# Mutating a nanobody against 4a-hydroxytetrahydrobiopterin dehydratase

A loop phenylalanine is the landmark of this site on the 4a-hydroxytetrahydrobiopterin dehydratase from Hydrogenothermaceae. Around it lie a strand glutamate, a stretch of β-sheet and an arginine on a helix. The structures here are computed, and every effect on binding is a prediction drawn from the modelled interface, not a measurement.

Target sequence: MENKTALTREEVLKALEDLEGWQLEFKCITRRFYIEDWAKITAFLKEVANAIEKTNHHPDIIFHTATKTITISTTTHSHGGITQADIDLAKALNQSLEKILG

Starting nanobody: EVQLVESGGGLVKPGGSLRLSCAASGFTFSNYVMAWFRQAPGKEREFVSAILVLGFTYYADSVKGRFTISRDNAKNSLYLQMNSLRAEDTAVYYCAALNSYSDSDEFDYWGQGTLVTVSS

Predicted complex (target, then binder):
């Protein structure tokens, strides 16, 4: 569920303690996902799309095929910063990655 | 010593274009979020645009669709292409840098600014 209140910097940094690979960058949290196997890359991209649909929260995504990396950056533009919705999306994506690499 | 030196400002008619440049030295440019801010006379400094280390870009609503931020890490340079300029874009434009691994939300380094005047 989207939280409508922007988190303080301290709240974000605390949430990131449990979010492997995510870091605070300006007003966004960002993670780079490296996935070696093409079938797992496509499975992960499907999970990203599912997460967007379920949460109605829309990150920025860059996919570079030559380096097999998917970079995702999320913020809540309407609130001028990071909300619980961004944190929840990051959690869902990490869980999806663990399941796929499993 | 860290330096951020802006250039490309000047006088331009409404609807015109300018390209601002910021030459950076004294730090590892590729590890920094780079941004443009501006300050009009008598107003507070305001955010214009930022480009993250991995290339994501962000824009203030007032400039979306008209301004394009870019960076060239090989040349340690930041750019702002400003199209469809309006009188309200008149300001001193500042280049700023924030270490992407910093715990701070305040920009670490600032340039001296370049004046952009949009006038008939």
């Amino acid at each position: 569920m989207e939280n409508k209140t922007a988190l303080t910097r301290e709240e974000v940094l605390k949430a990131l303690e449990d979010l492997e690979g995510w870091q605070l960058e300006f007003k966004c949290i960002t993670r780079r996902f490296y996935i070696e196997d093409w079938a797992k890359i496509t499975a992960f991209l499907k999970e990203v799309a599912n997460a967007i649909e379920k949460t109605n929260h829309h990150p920025d995504i860059i996919f570079h095929t030559a380096t097999k990396t998917i970079t995702i950056s999320t913020t809540t533009h309407s609130h001028g910063g990071i909300t619980q919705a961004d944190i929840d999306l990051a959690k869902a994506l990490n869980q999806s990655l663990e399941k796929i690499l499993g | 010593e860290v330096q951020l030196v802006e250039s490309g400002g000047g006088l331009v008619k409404p609807g015109g274009s300018l390209r601002l440049s910021c030459a950076a030295s004294g730090f590892t440019f590729s590890n920094y979020v780079m941004a443009w801010f501006r300050q009009a006379p008598g107003k507070e400094r305001e955010f214009v645009s930022a480009i993250l280390v991995l290339g994501f870009t962000y824009y203030a609503d007032s400039v979306k669709g008209r301004f394009t931020i870019s960076r060239d890490n090989a040349k340690n340079s930041l750019y702002l292409q400003m199209n469809s300029l309006r009188a309200e874009d008149t300001a001193v434009y500042y280049c700023a840098a924030l270490n992407s691994y910093s715990d701070s939300d305040e920009f670490d380094y600032w340039g001296q600014g370049t004046l952009v005047t949009v006038s008939s």

Numbering is sequential along each chain, not by antibody convention. At the start, binder V33, F47, A50 and F107 surround target F26. CDR2 lies across the sheet, while the CDR3 backbone hydrogen-bonds to target R9. All mutations are in the binder, and each trial builds on the running best.

## Trial 1: G55A/S104G/F107M

G55 in CDR2 has no stable partner. In CDR3, the S104 backbone bonds to target R9, and F107 rests against target F26. The predicted outcome is a decline in binding, so the starting design stays. The variant cannot be placed reliably. Losing an aromatic neighbour of F26 may matter, but so may the altered loop flexibility.

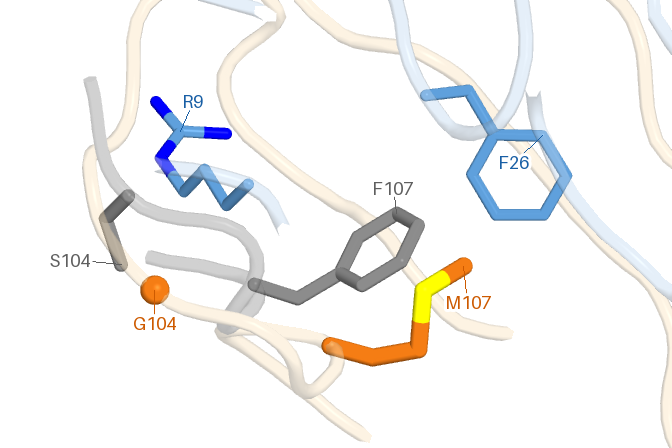
F107M and S104G near target R9 and F26, with old side chains in gray, new ones in orange and target residues in blue. Here and below, any dashes link polar atoms that lie close in one sampled model; the discussion ignores those that don't recur across predictions.

## Trial 2: V33H/L54E/F56I

V33 in CDR1 touches target E25 and F26. In CDR2, L54 meets target T71, and F56 covers target D60–I62 and T71–S73. Together the mutations weaken predicted binding and are dropped. No dependable complex emerges; plausibly isoleucine covers less sheet than the ring does, or histidine crowds F26.

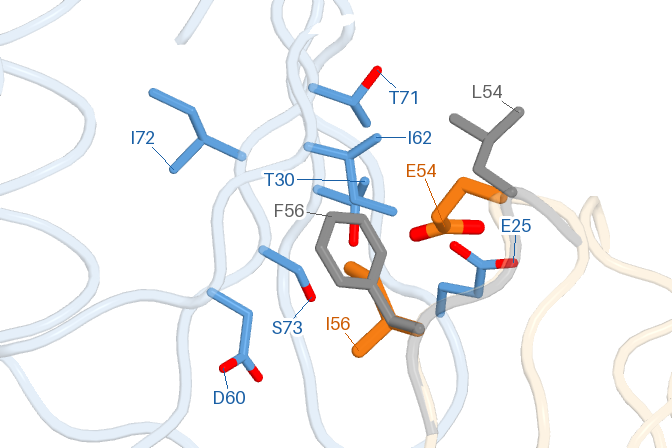
F56I and L54E, laid onto the earlier pose, near target E25, D60, I62, T71 and S73.

## Trial 3: L52R/L54N/S104R

L52 in CDR2 sits against target E25 and C28, L54 meets target T71, and the S104 backbone bonds to target R9. The computed verdict is reduced binding, and the starting design remains. The docking is uncertain. Arginine could be too long and polar at position 52, and might repel R9 from position 104.

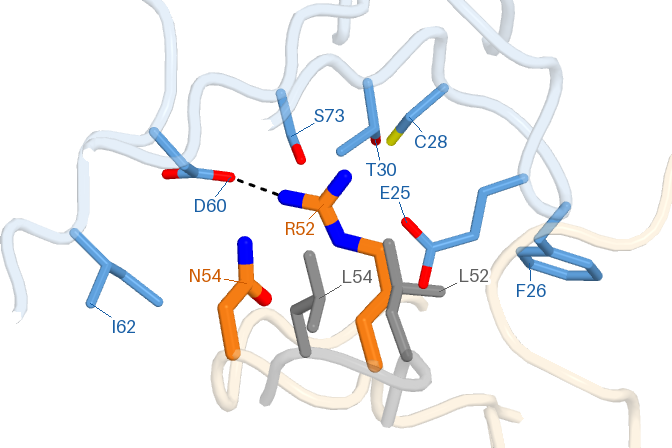
L52R and L54N near target E25, F26, C28 and T30.

## Trial 4: V33F/S100Q

V33 lies against target E25 and F26, while S100 in CDR3 only grazes target Q23–E25. The model estimates that this pair diminishes binding, and it is discarded. With no trustworthy placement, a clash between the new ring and F26 is only a guess.

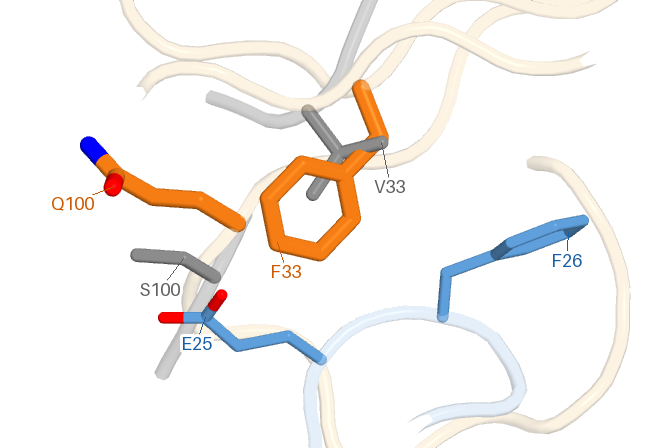
V33F and S100Q beside target E25 and F26.

## Trial 5: L54E

The leucine touching target T71 now changes alone. The predicted change in binding is an increase, making this the running best. E54 keeps T71 and adds target T30, although it approaches the like-charged target E25, and binder Y58 loses its hydrogen bond to target S73. These contacts do not clearly explain the gain. The result does suggest that trial 2's decline involves its other mutations.

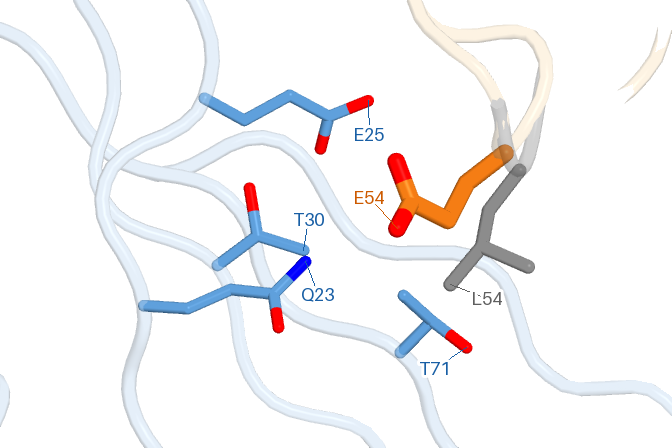
L54E among target Q23, E25, T30 and T71.

## Trial 6: L52D/E54F/S100V

L52 now contacts target E25, F26 and C28, E54 lies on target T30 and T71, and S100 skims target Q23 and L24. The predicted outcome is a steep decline, and the set is dropped. No clear binding mode appears. Aspartate at 52 is a reasonable suspect, since it would replace a hydrophobic contact with a negative charge beside E25.

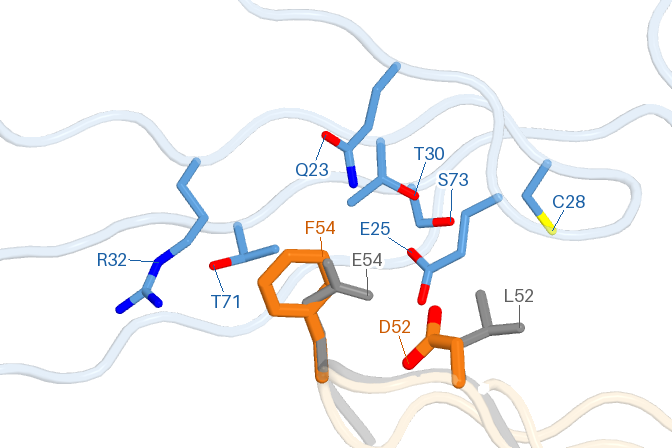
E54F and L52D, laid onto the earlier pose, near target E25, C28, T30 and T71.

## Trial 7: Y101H/D103G

In CDR3, Y101 has no lasting contact and D103 only brushes target R9. This pair strengthens predicted binding and is carried forward. H101 hydrogen-bonds to target Q23, and the G103 backbone to R9. Histidine's compact polar ring may suit the glutamine, while glycine may let the loop turn toward the arginine; either could account for the gain.

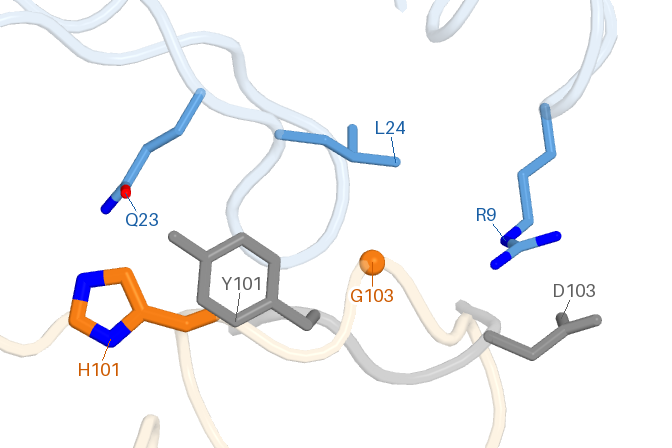
D103G and Y101H near target R9, Q23 and L24, with the old binder laid onto the new pose.

## Trial 8: L52K/Y58N

L52 touches target E25, F26 and C28. Y58, also in CDR2, leans on target C28 and H77 and now hydrogen-bonds to target D60. The computed verdict is sharply reduced binding, so neither mutation is kept. The complex is too uncertain to read, but both changes would remove hydrophobic cover from C28.

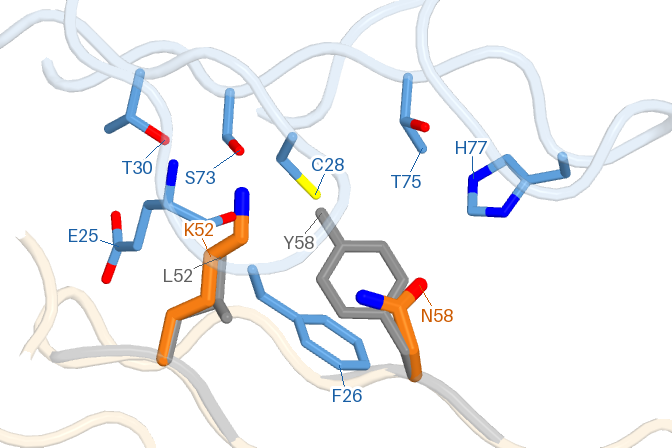
L52K and Y58N, laid onto the earlier pose, near target E25, F26, C28 and H77.

## Trial 9: L52F/Y58K/S102F

The same neighbours of target C28 change, along with S102, which lightly touches target R9. The model estimates greatly diminished binding, and the running best stands. There is no reliable pose to inspect. Phenylalanine keeps position 52 hydrophobic, so shape may matter there too, though the other mutations could equally be responsible.

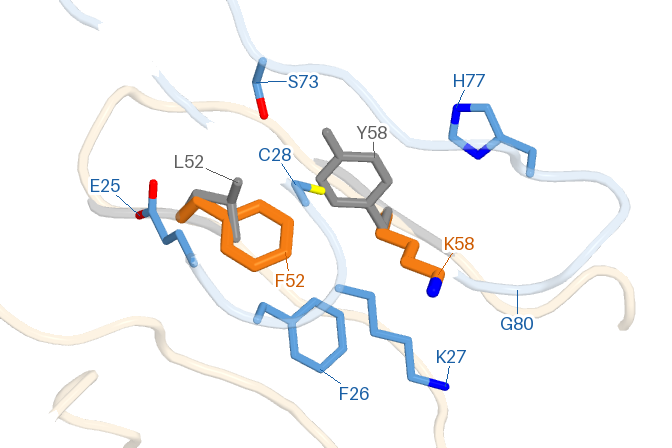
L52F and Y58K, laid onto the earlier pose, near target E25, F26, C28 and H77.

## Trial 10: A50L/E54S/S100H

A50 in CDR2 sits against target F26, E54 against target T30 and T71, and S100 now against target E25. The predicted change is a large decrease in binding, and all three are discarded. The variant finds no convincing position, perhaps because leucine at 50 fills space that F26 needs.

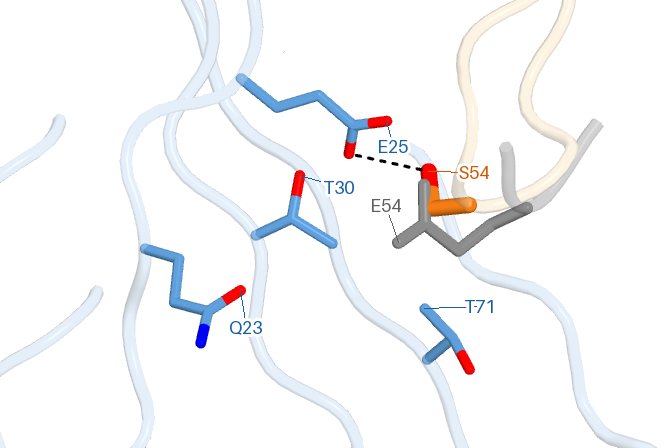
E54S among target Q23, E25, T30 and T71.

## Trial 11: N31D

N31 in CDR1 makes no persistent contact with the target. The predicted outcome is essentially no change, and the running best keeps its asparagine. D31 finds no partner either, which probably explains why the added charge matters so little.

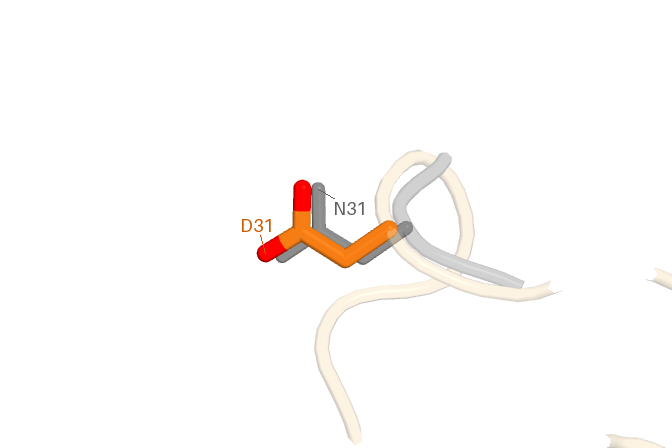
N31D, with no target residue close enough to be drawn.

## Trial 12: Y58H/S102Q

Y58 contacts target C28, H77 and D60, while S102 just reaches target R9. The pair strengthens computed binding and joins the running best. H58 makes only glancing contact with target F26, C28, T75 and H77, the Q102 backbone bonds to R9, and binder S100 eases off target E25. The new bond may offset the lighter packing, but since it uses the backbone, it says little about glutamine itself.

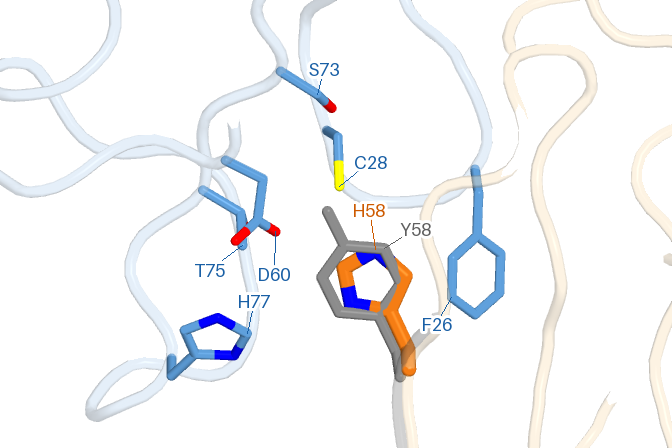
Y58H among target F26, C28, D60, T75 and H77.

## Trial 13: L98Q/N99E/S100R

In CDR3, L98 rests on target F26, N99 has no regular partner, and S100 grazes target L24 and E25. The predicted verdict is improved binding, and all three are kept.

R100 lies against E25, Q98 only brushes F26, and E99 remains unengaged. Binder H101 now presses against target Q23 and bonds to the L24 backbone, while binder E54 loses target T30 and G103 loses its bond to target R9. A positive side chain beside E25 and a better-seated H101 are plausible contributors.

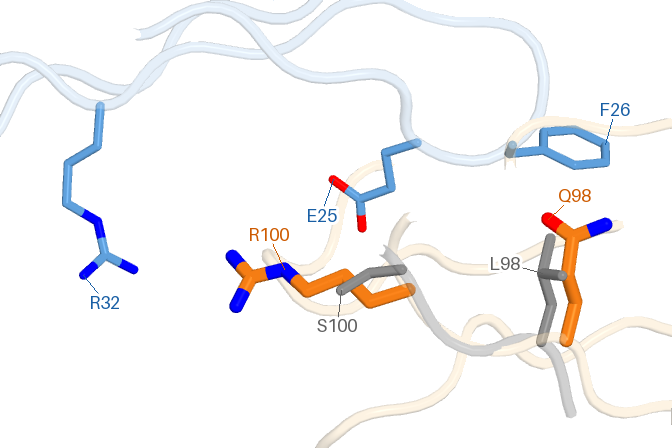
S100R and L98Q near target E25, F26 and R32.

## Trial 14: V33I/R100Q/G103L

V33 borders target F26, R100 lies on target E25, and G103 skims target R9, L24 and F26. The model estimates much weaker binding, so the set is dropped. The docking is unresolved. Removing the charge beside E25 could hurt, as could extra bulk at either small position.

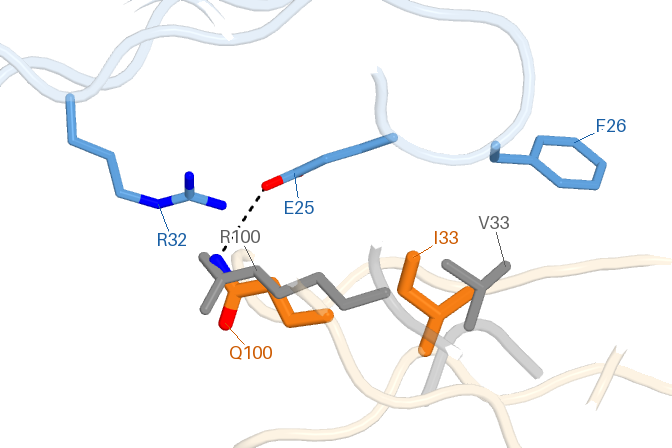
R100Q and V33I near target E25, F26 and R32.

## Trial 15: E54Y/F56L/F107I

E54 sits near target E25, F56 spans target D60–I62, T71 and S73, and F107 touches target F26. Predicted binding shows a large decrease, and the running best is unchanged.

Y54 meets target R32 and T71, but L56 loses I61 and T71, and I107 has no stable contact. Binder L52 and H58 also come off F26, and the V53 backbone loses its bond to E25. New hydrogen bonds from binder Q98 and H101 apparently cannot compensate, suggesting that the two phenylalanine rings supply packing that smaller aliphatic side chains do not.

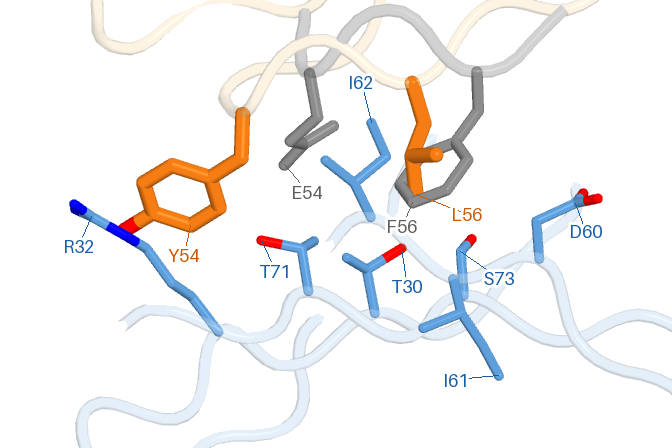
F56L and E54Y near target R32, D60, I61, I62, T71 and S73.

## Trial 16: F56R/G103L/D105E

F56 covers the target's sheet, G103 lies lightly against target R9, L24 and F26, and D105 in CDR3 forms a salt bridge with target K27. The computed outcome is a severe decline, and nothing is kept. No credible complex forms. Arginine probably substitutes poorly for a flat hydrophobic ring, though G103L, shared with trial 14, is also suspect.

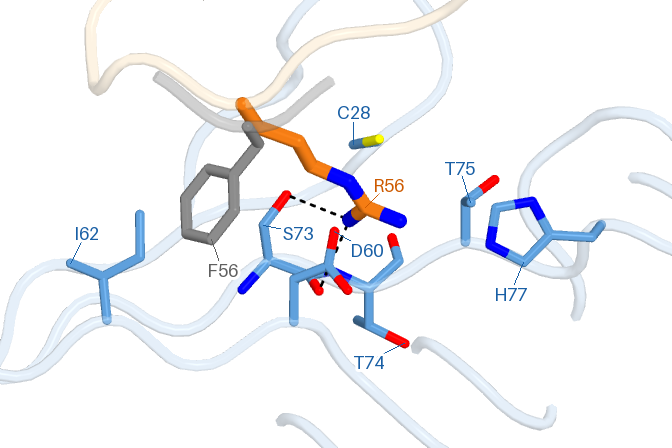
F56R near target C28, D60, I62 and S73.

## Trial 17: Q98L/G103D

Both mutations restore starting residues, where Q98 brushes target F26 and G103 brushes target R9, L24 and F26. The reversal greatly weakens predicted binding and is discarded. L98 still makes only slight contact with F26. D103 presses against R9 and L24, but binder H101 loses its bond to the L24 backbone and Q102 its backbone bond to R9. A side chain at 103 may displace the loop despite its complementary charge, although it is not tested alone.

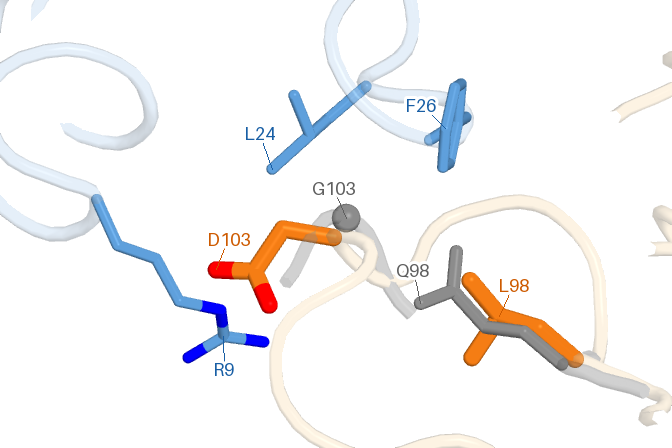
G103D and Q98L near target R9, L24 and F26.

## Trial 18: E54P/Q102S/D105S

E54 is close to the like-charged target E25, the Q102 backbone bonds to target R9, and D105 pairs with target K27. The predicted change in binding is an increase, and all three are carried forward.

P54 nestles against target E25 and T71, S102 keeps the backbone bond, and S105 gives up K27. Binder R100 gains a salt bridge with E25, which removing the nearby glutamate may encourage. Since E54 is predicted to beat leucine in trial 5, before R100 arrives, the preference at 54 may depend on its surroundings.

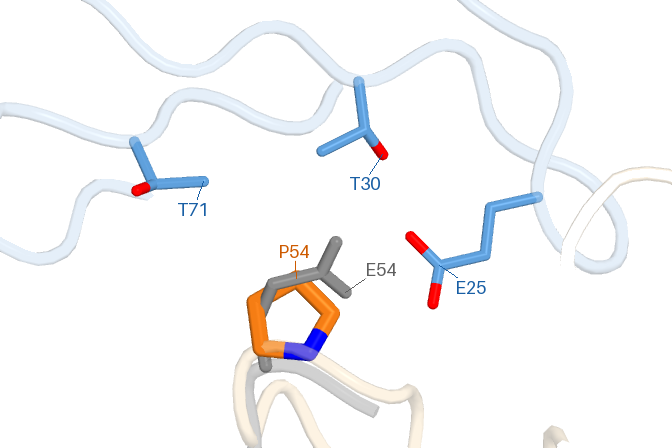
E54P beside target E25, T30 and T71.

## The final design

The overall best comes from trial 18. It carries L54P/Y58H/L98Q/N99E/S100R/Y101H/D103G/D105S, has a confidently modelled interface, and is predicted to bind far better than the start.

Final sequence: EVQLVESGGGLVKPGGSLRLSCAASGFTFSNYVMAWFRQAPGKEREFVSAILVPGFTHYADSVKGRFTISRDNAKNSLYLQMNSLRAEDTAVYYCAAQERHSGSSEFDYWGQGTLVTVSS

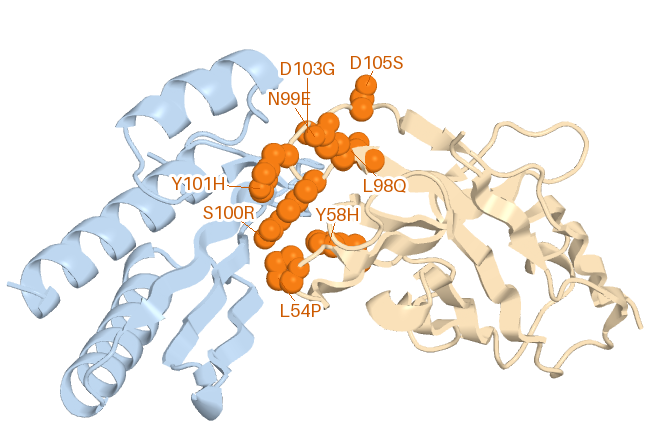
The whole final complex, with the target pale blue, the binder pale orange and side chains that differ from the start as orange spheres.

## What this target wants

The predictions favor a snug, mostly hydrophobic cradle for target F26, formed by binder V33, F47, A50, L52 and F107, with H58 alongside. They also favor an aromatic F56 across the sheet. Every trial altering 33, 50, 52, 56 or 107 fares worse, though always with other mutations present. That argues against bulk at 33 and 50, charge or a ring at 52, and loss of the rings at 56 and 107.

Around this core, the predictions favor polar partners: R100 and the V53 backbone for target E25, H101 for target Q23 and L24, and the backbone of 102, whether serine or glutamine, for target R9. Position 54 accepts different chemistries, with a compact, neutral proline in the best combination. At 103 they favor glycine, probably because a side chain there disturbs the hydrogen bonds that hold CDR3 against the target.